# Minibinder variants against a Paracoccaceae protein

The target was the NADH:ubiquinone oxidoreductase intermediate-associated protein 30 domain-containing protein from Paracoccaceae.

Target sequence: MKTITASLFTLLLLLTNGSAMADNLIKTGQWAYLADTVMGGISEGTAQFEDQGTSQVIRLSGEVSTANNGGFIQVRSPVVWEAAKGKTGIKLMVKGNGDLYYLHIRSTNTRLPWHYYQQSFQTNGSWNEVRLPFEAFVKSSSLLRTTLNQSKIKTIGIVAYGKDYTADVSVKSLEFY

Starting binder sequence: QYTIKDFYKKILRQGNLSDREKRLVKEAYLKYKAKQDSGELTREEAIRKFDERAAEIYLEDHQ

Predicted starting complex, target first:
């Protein structure tokens, strides 16, 4: 009887604390690595998930090659339904090798692999906050609505793509603001 | 300026297409490129119609 009661109480505490964890998608997300090799590309990369005490860091690194109609490496996570409702944009804490990287956002209105909304961000050798307003995201196709509806976001990807280069970008927070 | 060929390359790069899908998408590309070259369609119209056809091809096999 006591052990069953204690287990239920612990479960309730974990459920209530889950809402606070949704604030940083790096910690609460289900991030999966994906590269152009799934379609015959030859990019070589990895995603490292580093636990740094109270924080978690995702490092996306490797060699991006545009050969064989490729040219990307990424990590992608689902987003809890309506997590961005009423929010203005995405803020990231990022560090990298001084190159340009992208967020790709897919929503209920983006049905095709080449349909998404994107915004770039610059990196440098230090941790920096980057703010990416939803209104500044650009559609990938003329068939999409020009304005991203943030309440309908399904996934967010952190992407290195578009040229031959060495990718190295780390992200320790990704939050809606 | 962004061309219908640039868009075709994007679909190939990002679509993870089967051999069947690649063949049909190539046929659609050639069709709408020809309509653009003849002046029947503007560049924007040709890209839009090609995207619509590529979407049909993809969704047929991924429903």
């Amino acid at each position: 009887m006591k052990t069953i009661t204690a287990s239920l109480f612990t479960l309730l505490l974990l459920l209530t604390n889950g809402s606070a964890m949704a604030d940083n998608l790096i910690k609460t997300g289900q991030w999966a690595y994906l590269a152009d090799t799934v379609m015959g590309g030859i990019s070589e990369g990895t995603a490292q998930f580093e636990d740094q005490g109270t924080s978690q860091v995702i490092r996306l690194s490797g060699e991006v090659s545009t050969a064989n109609n490729g040219g990307f490496i990424q990590v992608r996570s689902p987003v809890v339904w309506e997590a961005a409702k009423g929010k203005t944009g995405i803020k990231l804490m990022v560090k990298g090798n001084g190159d340009l990287y992208y967020l790709h956002i897919r929503s209920t209105n983006t049905r095709l692999p080449w349909h998404y909304y994107q915004q770039s961000f610059q990196t440098n050798g230090s941790w920096n906050e980057v703010r990416l307003p939803f209104e500044a995201f650009v559609k990938s196709s003329s068939l999409l609505r020009t304005t991203l509806n943030q309440s309908k976001i399904k996934t967010i990807g952190i992407v290195a793509y578009g040229k031959d280069y060495t990718a190295d970008v780390s992200v320790k927070s990704l939050e809606f603001y | 300026q962004y061309t219908i060929k640039d868009f075709y390359k994007k679909i190939l790069r990002q679509g993870n297409l089967s051999d069947r899908e690649k063949r049909l998408v190539k046929e659609a590309y050639l069709k709408y490129k020809a309509k653009q070259d003849s002046g029947e369609l503007t560049r924007e119209e040709a890209i839009r119609k090609f995207d619509e056809r590529a979407a049909e091809i993809y969704l047929e096999d991924h429903q």

All structures and the effects of all edits were predicted computationally, not measured.

1. Leu17Val was predicted to be detrimental to binding relative to the starting design, which served as the first reference. Binder Leu17, in the loop after helix 1, only grazed target Trp114, and the valine mutant could not be placed reliably on the target. So faint a contact did not explain the loss. The edit was dropped.

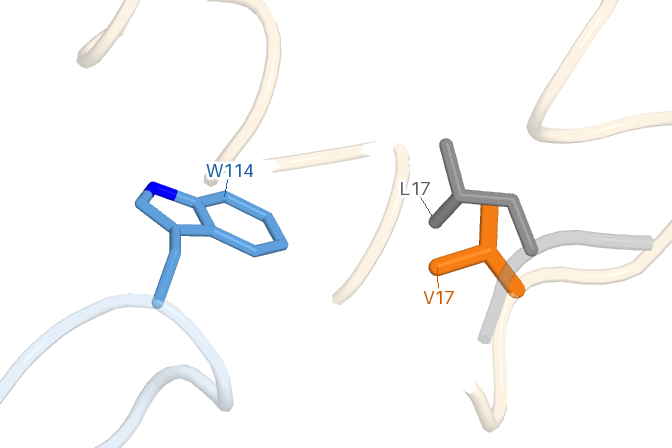
Leu17Val beside target Trp114, with the old side chain in gray, the new one in orange and the target in blue. Here and below, any dashes link polar atoms that lie close in one sampled model; the description keeps to bonds found in a majority of the models.

2. With Leu12Tyr, the binder's predicted affinity held steady. On helix 1, tyrosine rested against target Asn69 as leucine had. Binder Arg13 gained a hydrogen bond to the backbone of target Gly70, and binder Leu59 reached target Arg111, but these brought no net advantage. The reference was unchanged.

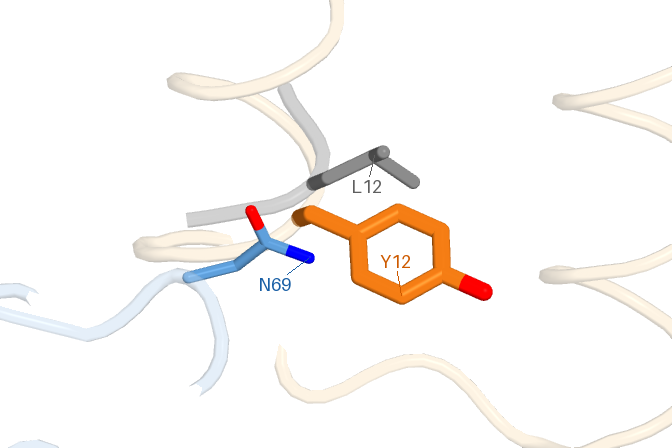
Leu12Tyr beside target Asn69.

3. After Ala54Leu, the complex was expected to form far less readily. Binder Ala54, on helix 3, lay against target Trp114, whereas the mutant had no dependable binding mode. The space beside the indole ring probably admitted a methyl group but not a branched leucine. Alanine stayed.

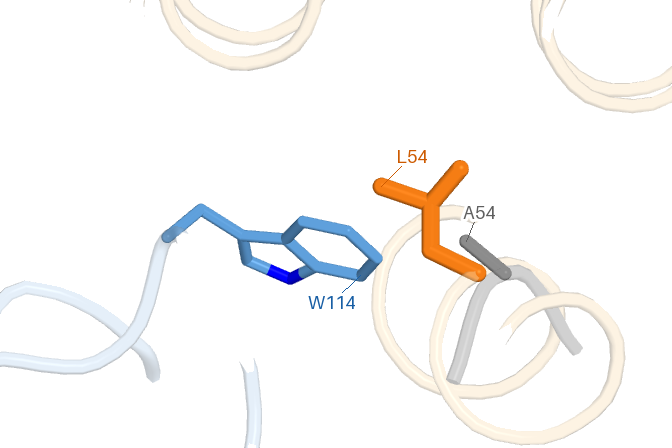
Ala54Leu next to target Trp114.

4. As far as predicted binding went, Glu52Ala was neutral. Glutamate on helix 3 had leaned on target Leu143, which alanine scarcely reached. Neither the charge nor that particular contact seemed to contribute much on balance, and the edit was not kept.

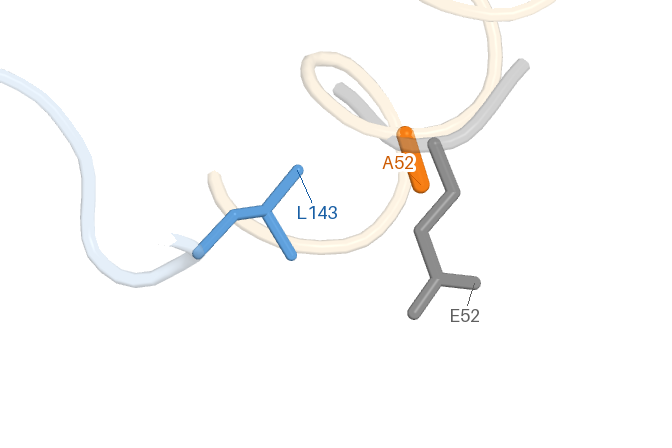
Glu52Ala with target Leu143.

5. When the binder carried Leu12Pro + Asp51Asn, its computed affinity fell sharply. Binder Leu12 had touched target Asn69, while Asp51 on helix 3 had hydrogen-bonded to target Trp114, His115 and Ser141 and lain against Leu143. No trustworthy complex emerged. Proline may have distorted helix 1, and the neutral amide may have upset bonds suited to a carboxylate, but the two effects could not be separated. Both edits were discarded.

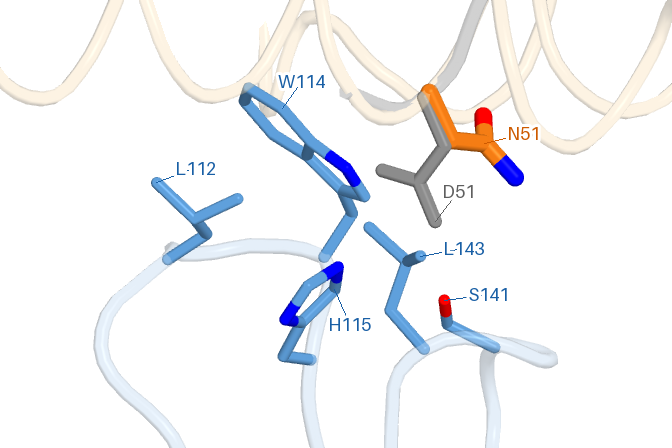
Asp51Asn laid onto the reference pose, among target Leu112, Trp114, His115, Ser141 and Leu143.

6. With Leu12Thr, the complex was predicted to form about as readily as before. Leucine's contact with target Asn69 gave way to glancing ones with Met39 and Asn69, while binder Arg13 met target Thr66 and hydrogen-bonded to the Gly70 backbone. Having accepted both tyrosine and threonine, position 12 appeared undemanding about size. The reference kept leucine.

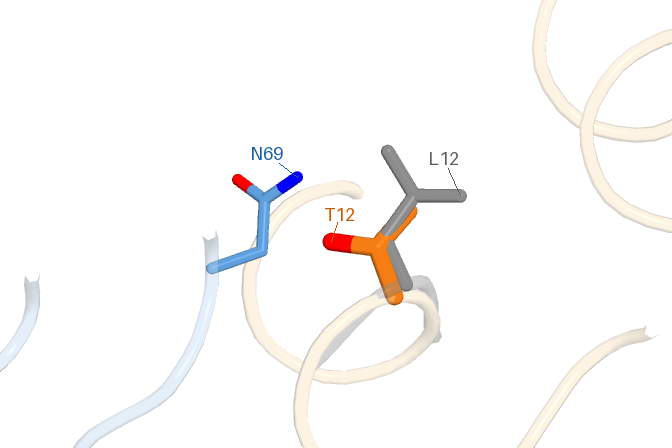
Leu12Thr near target Asn69.

7. Asp51Arg was strongly detrimental to modelled binding. Aspartate had bonded to target Trp114, His115 and Ser141, but the arginine mutant found no convincing position on the target. A long, positive hydrogen-bond donor presumably could not replace a short, negative acceptor among those partners. Aspartate was retained.

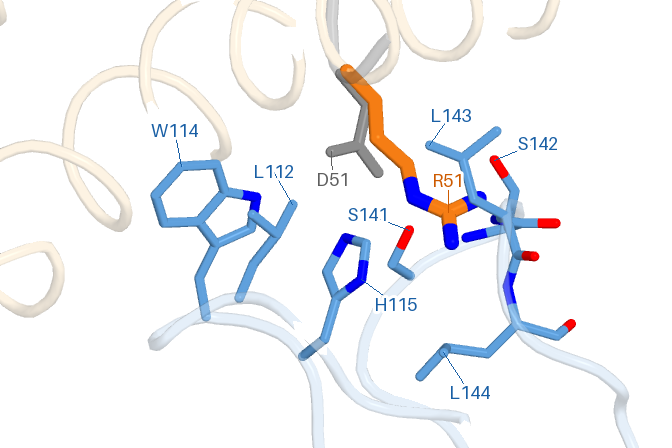
Arg51 of the Asp51Arg mutant laid onto the reference pose, with target residues including Trp114, His115, Ser141 and Leu143.

8. With Arg13Asp + Tyr58Gln, predicted affinity fell. Binder Arg13 on helix 1 had lain along target Asn69 and Gly70, and binder Tyr58 on helix 3 had covered target Leu112, Pro113 and Trp114. The mutant's placement was too uncertain to show new contacts. The charge reversal, the loss of an aromatic ring from a nonpolar patch, or both could have been responsible. Neither edit was kept.

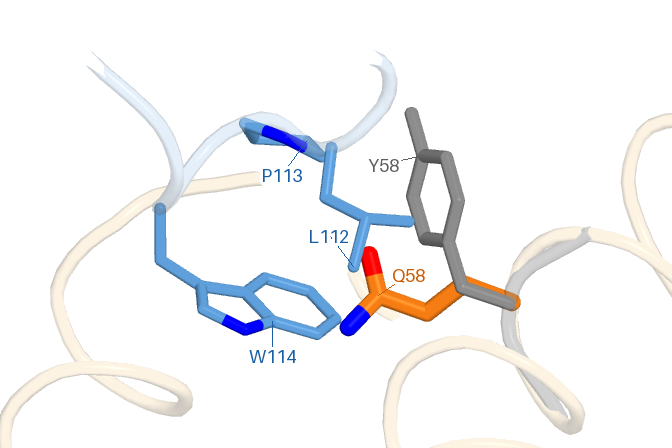
Tyr58Gln superimposed on the reference pose, with target Leu112, Pro113 and Trp114.

9. After Phe7Tyr, the complex was expected to form about as readily. The helix 1 ring stayed against target Trp114, and tyrosine added contact and a hydrogen bond with target Ser141. The new bond may only have repaid the cost of taking a hydroxyl out of water. Phenylalanine remained in the reference.

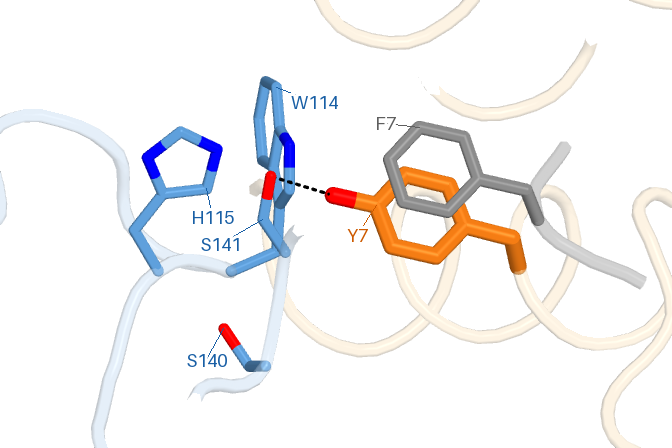
Phe7Tyr among target Trp114, His115, Ser140 and Ser141.

10. For binding the target, Asn16Leu + Ala54Leu was predicted to be very detrimental. Binder loop residue Asn16 had contacted target Met39, and binder Ala54 had met target Trp114; the mutant gave no reliable arrangement. Ala54Leu alone had already caused a large loss, so crowding at Trp114 was a sufficient likely cause, and the effect of Asn16Leu remained unknown. The pair was dropped.

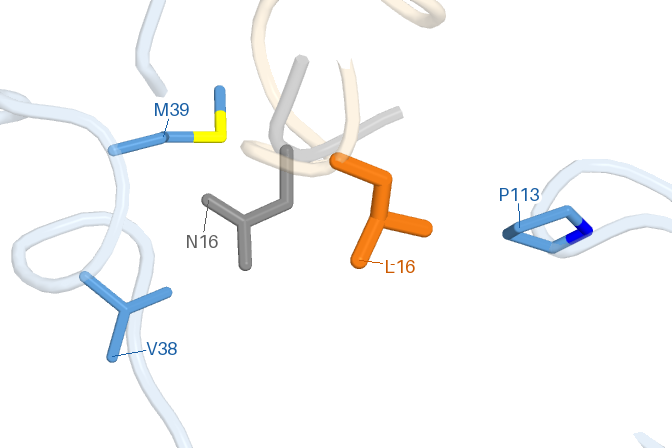
Asn16Leu with target Val38, Met39 and Pro113.

11. When the binder carried Glu52Arg, its computed affinity stayed level. Arginine rested on target Leu143 as glutamate had, probably through the methylene groups that both possess. Negative, neutral and positive residues had now fared alike, suggesting that charge mattered little here. The reference stood.

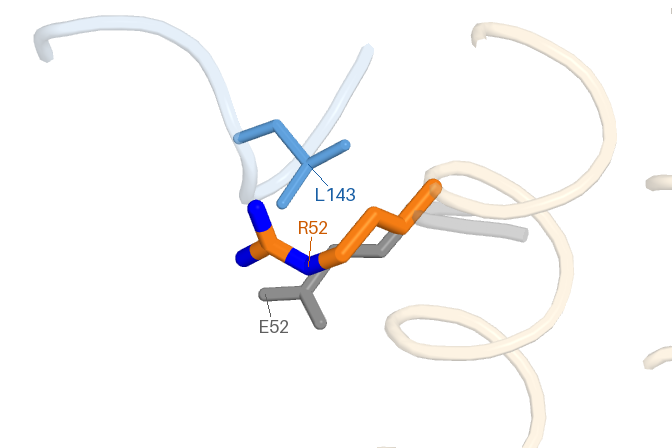
Glu52Arg beside target Leu143.

12. With Ala55Leu, the complex was predicted to form less readily. Binder Ala55 on helix 3 had sat against target Leu112, and the mutant could not be positioned with any certainty. Although leucine matched that neighbor's nonpolar character, the helix probably approached too closely to accommodate it. The edit was set aside.

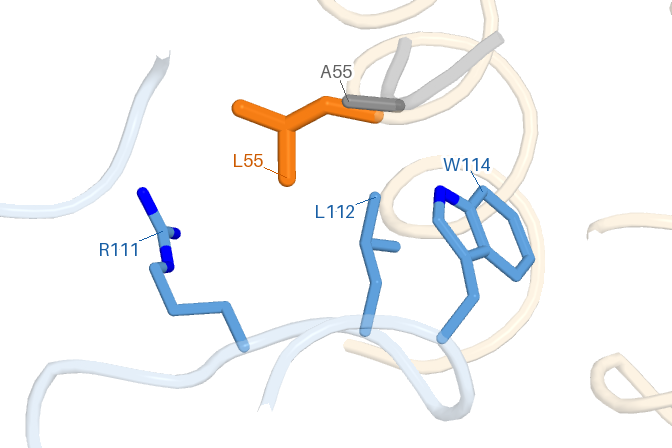
Ala55Leu with target Arg111, Leu112 and Trp114.

13. As far as predicted binding went, Asn16Pro was beneficial. Proline preserved the loop's contact with target Met39, and the differences appeared on helix 1. Binder Lys10 gained contact with target Trp114, while binder Gln14 reached target Pro113 and exchanged its hydrogen bond to target Tyr116 for one to Arg106. Proline restricts the backbone and may have steadied the end of the helix against the target. This mutant became the reference.

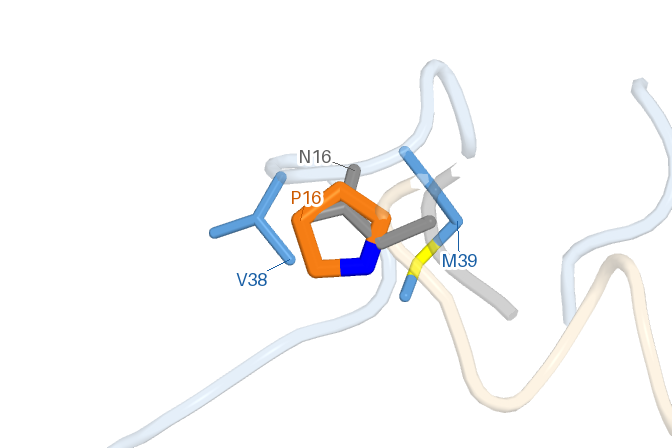
Asn16Pro beside target Val38 and Met39.

14. With Ile11Val added to the new reference, modelled affinity fell. Both residues contacted target Trp114 from helix 1, so no lost partner accounted for the result. Valine is one carbon smaller and may have fitted less snugly against the ring. Isoleucine stayed.

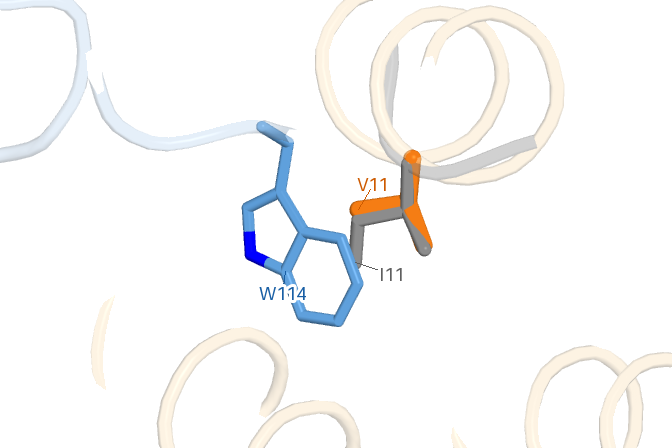
Ile11Val next to target Trp114.

15. After Gly15Ala + Glu52Ile, the complex was expected to form more readily. Binder Gly15, in the loop, had only skimmed target Met39 and Pro113, whereas alanine settled against Pro113 and Trp114. Binder Ile52 maintained the contact with target Leu143, now with a wholly nonpolar side chain. The added methyl group, the better hydrophobic match, or both may have helped, as neither edit was tested alone. Both joined Pro16 in the reference.

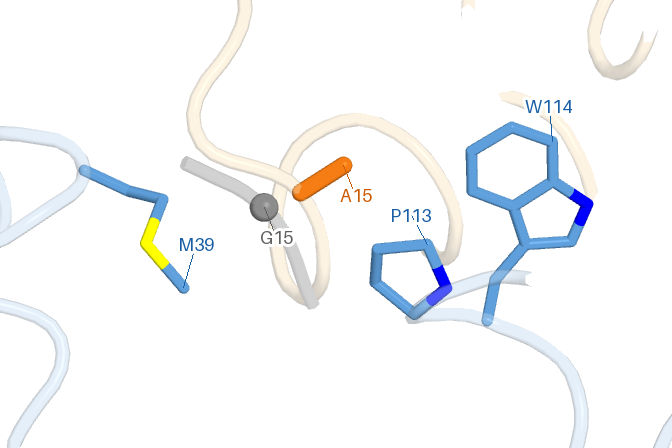
Gly15Ala with target Met39, Pro113 and Trp114.

16. When the binder carried Gln14Glu, its predicted affinity rose. At the end of helix 1, glutamine had hydrogen-bonded to target Arg106 and touched Pro113, Trp114 and Tyr116. Glutamate instead lay against target Trp114, Tyr116 and Tyr161 and bonded to both tyrosines. Binder Lys10 gave up its bond to the target Ser140 backbone to contact and bond with Tyr116, and binder Arg13 gained a bond to target Tyr161. A carboxylate is a good acceptor for tyrosine hydroxyls and plausibly organized this network. The edit was carried forward.

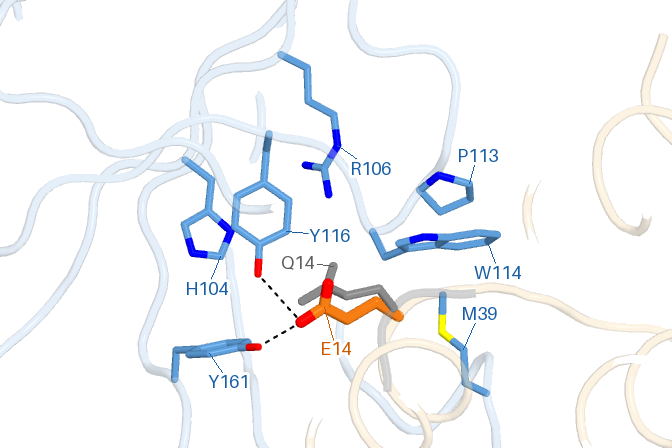
Gln14Glu among target residues including Arg106, Trp114, Tyr116 and Tyr161.

17. Leu59Met left the computed affinity about where it was. Leucine on helix 3 had touched target Arg111 and Leu112, while methionine retained only Leu112. Either nonpolar side chain seemed adequate, and the Arg111 contact appeared dispensable. The reference kept leucine.

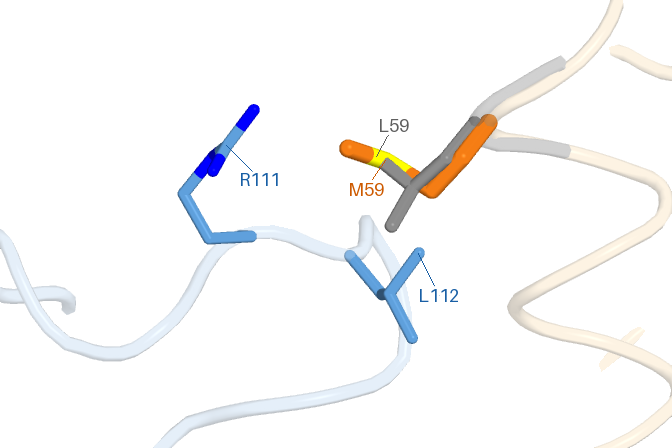
Leu59Met beside target Arg111 and Leu112.

The best design was mutant 16, which carried Gln14Glu + Gly15Ala + Asn16Pro + Glu52Ile. It was predicted to bind far better than the starting design, and its interface was modelled with confidence.

Final binder sequence: QYTIKDFYKKILREAPLSDREKRLVKEAYLKYKAKQDSGELTREEAIRKFDIRAAEIYLEDHQ

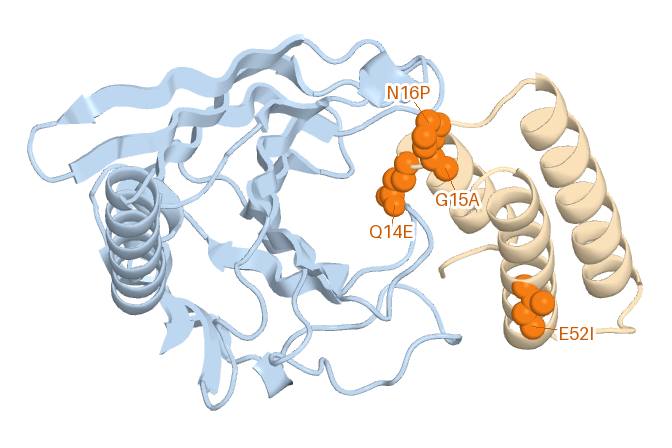
The whole final complex, with the target in pale blue, the binder in pale orange and the side chains that differ from the start as orange spheres.

The predictions favored a binder that enclosed target Trp114 and its loop neighbors Leu112 and Pro113 in closely fitted, mostly nonpolar side chains. Binder Phe7, Ile11 and Ala15 supplied these from helix 1 and the following loop, and Ala54, Ala55, Tyr58 and Leu59 from helix 3. Two polar networks accompanied this core: binder Asp51 bonded to target Trp114, His115 and Ser141, and binder Glu14, supported by Lys10 and Arg13, engaged target Tyr116 and Tyr161. Proline was favored at binder position 16, as was alanine at 15 together with isoleucine at 52.

The predictions allowed either aromatic residue tried at binder position 7, varied sizes at 12, either charge at 52 and methionine at 59. They argued most strongly against bulk at 54 and arginine at 51, and also against leucine at 55 and valine at 11 or 17. Leu12Pro + Asp51Asn and Arg13Asp + Tyr58Gln were disfavored as pairs, the former heavily, with each edit's share unresolved.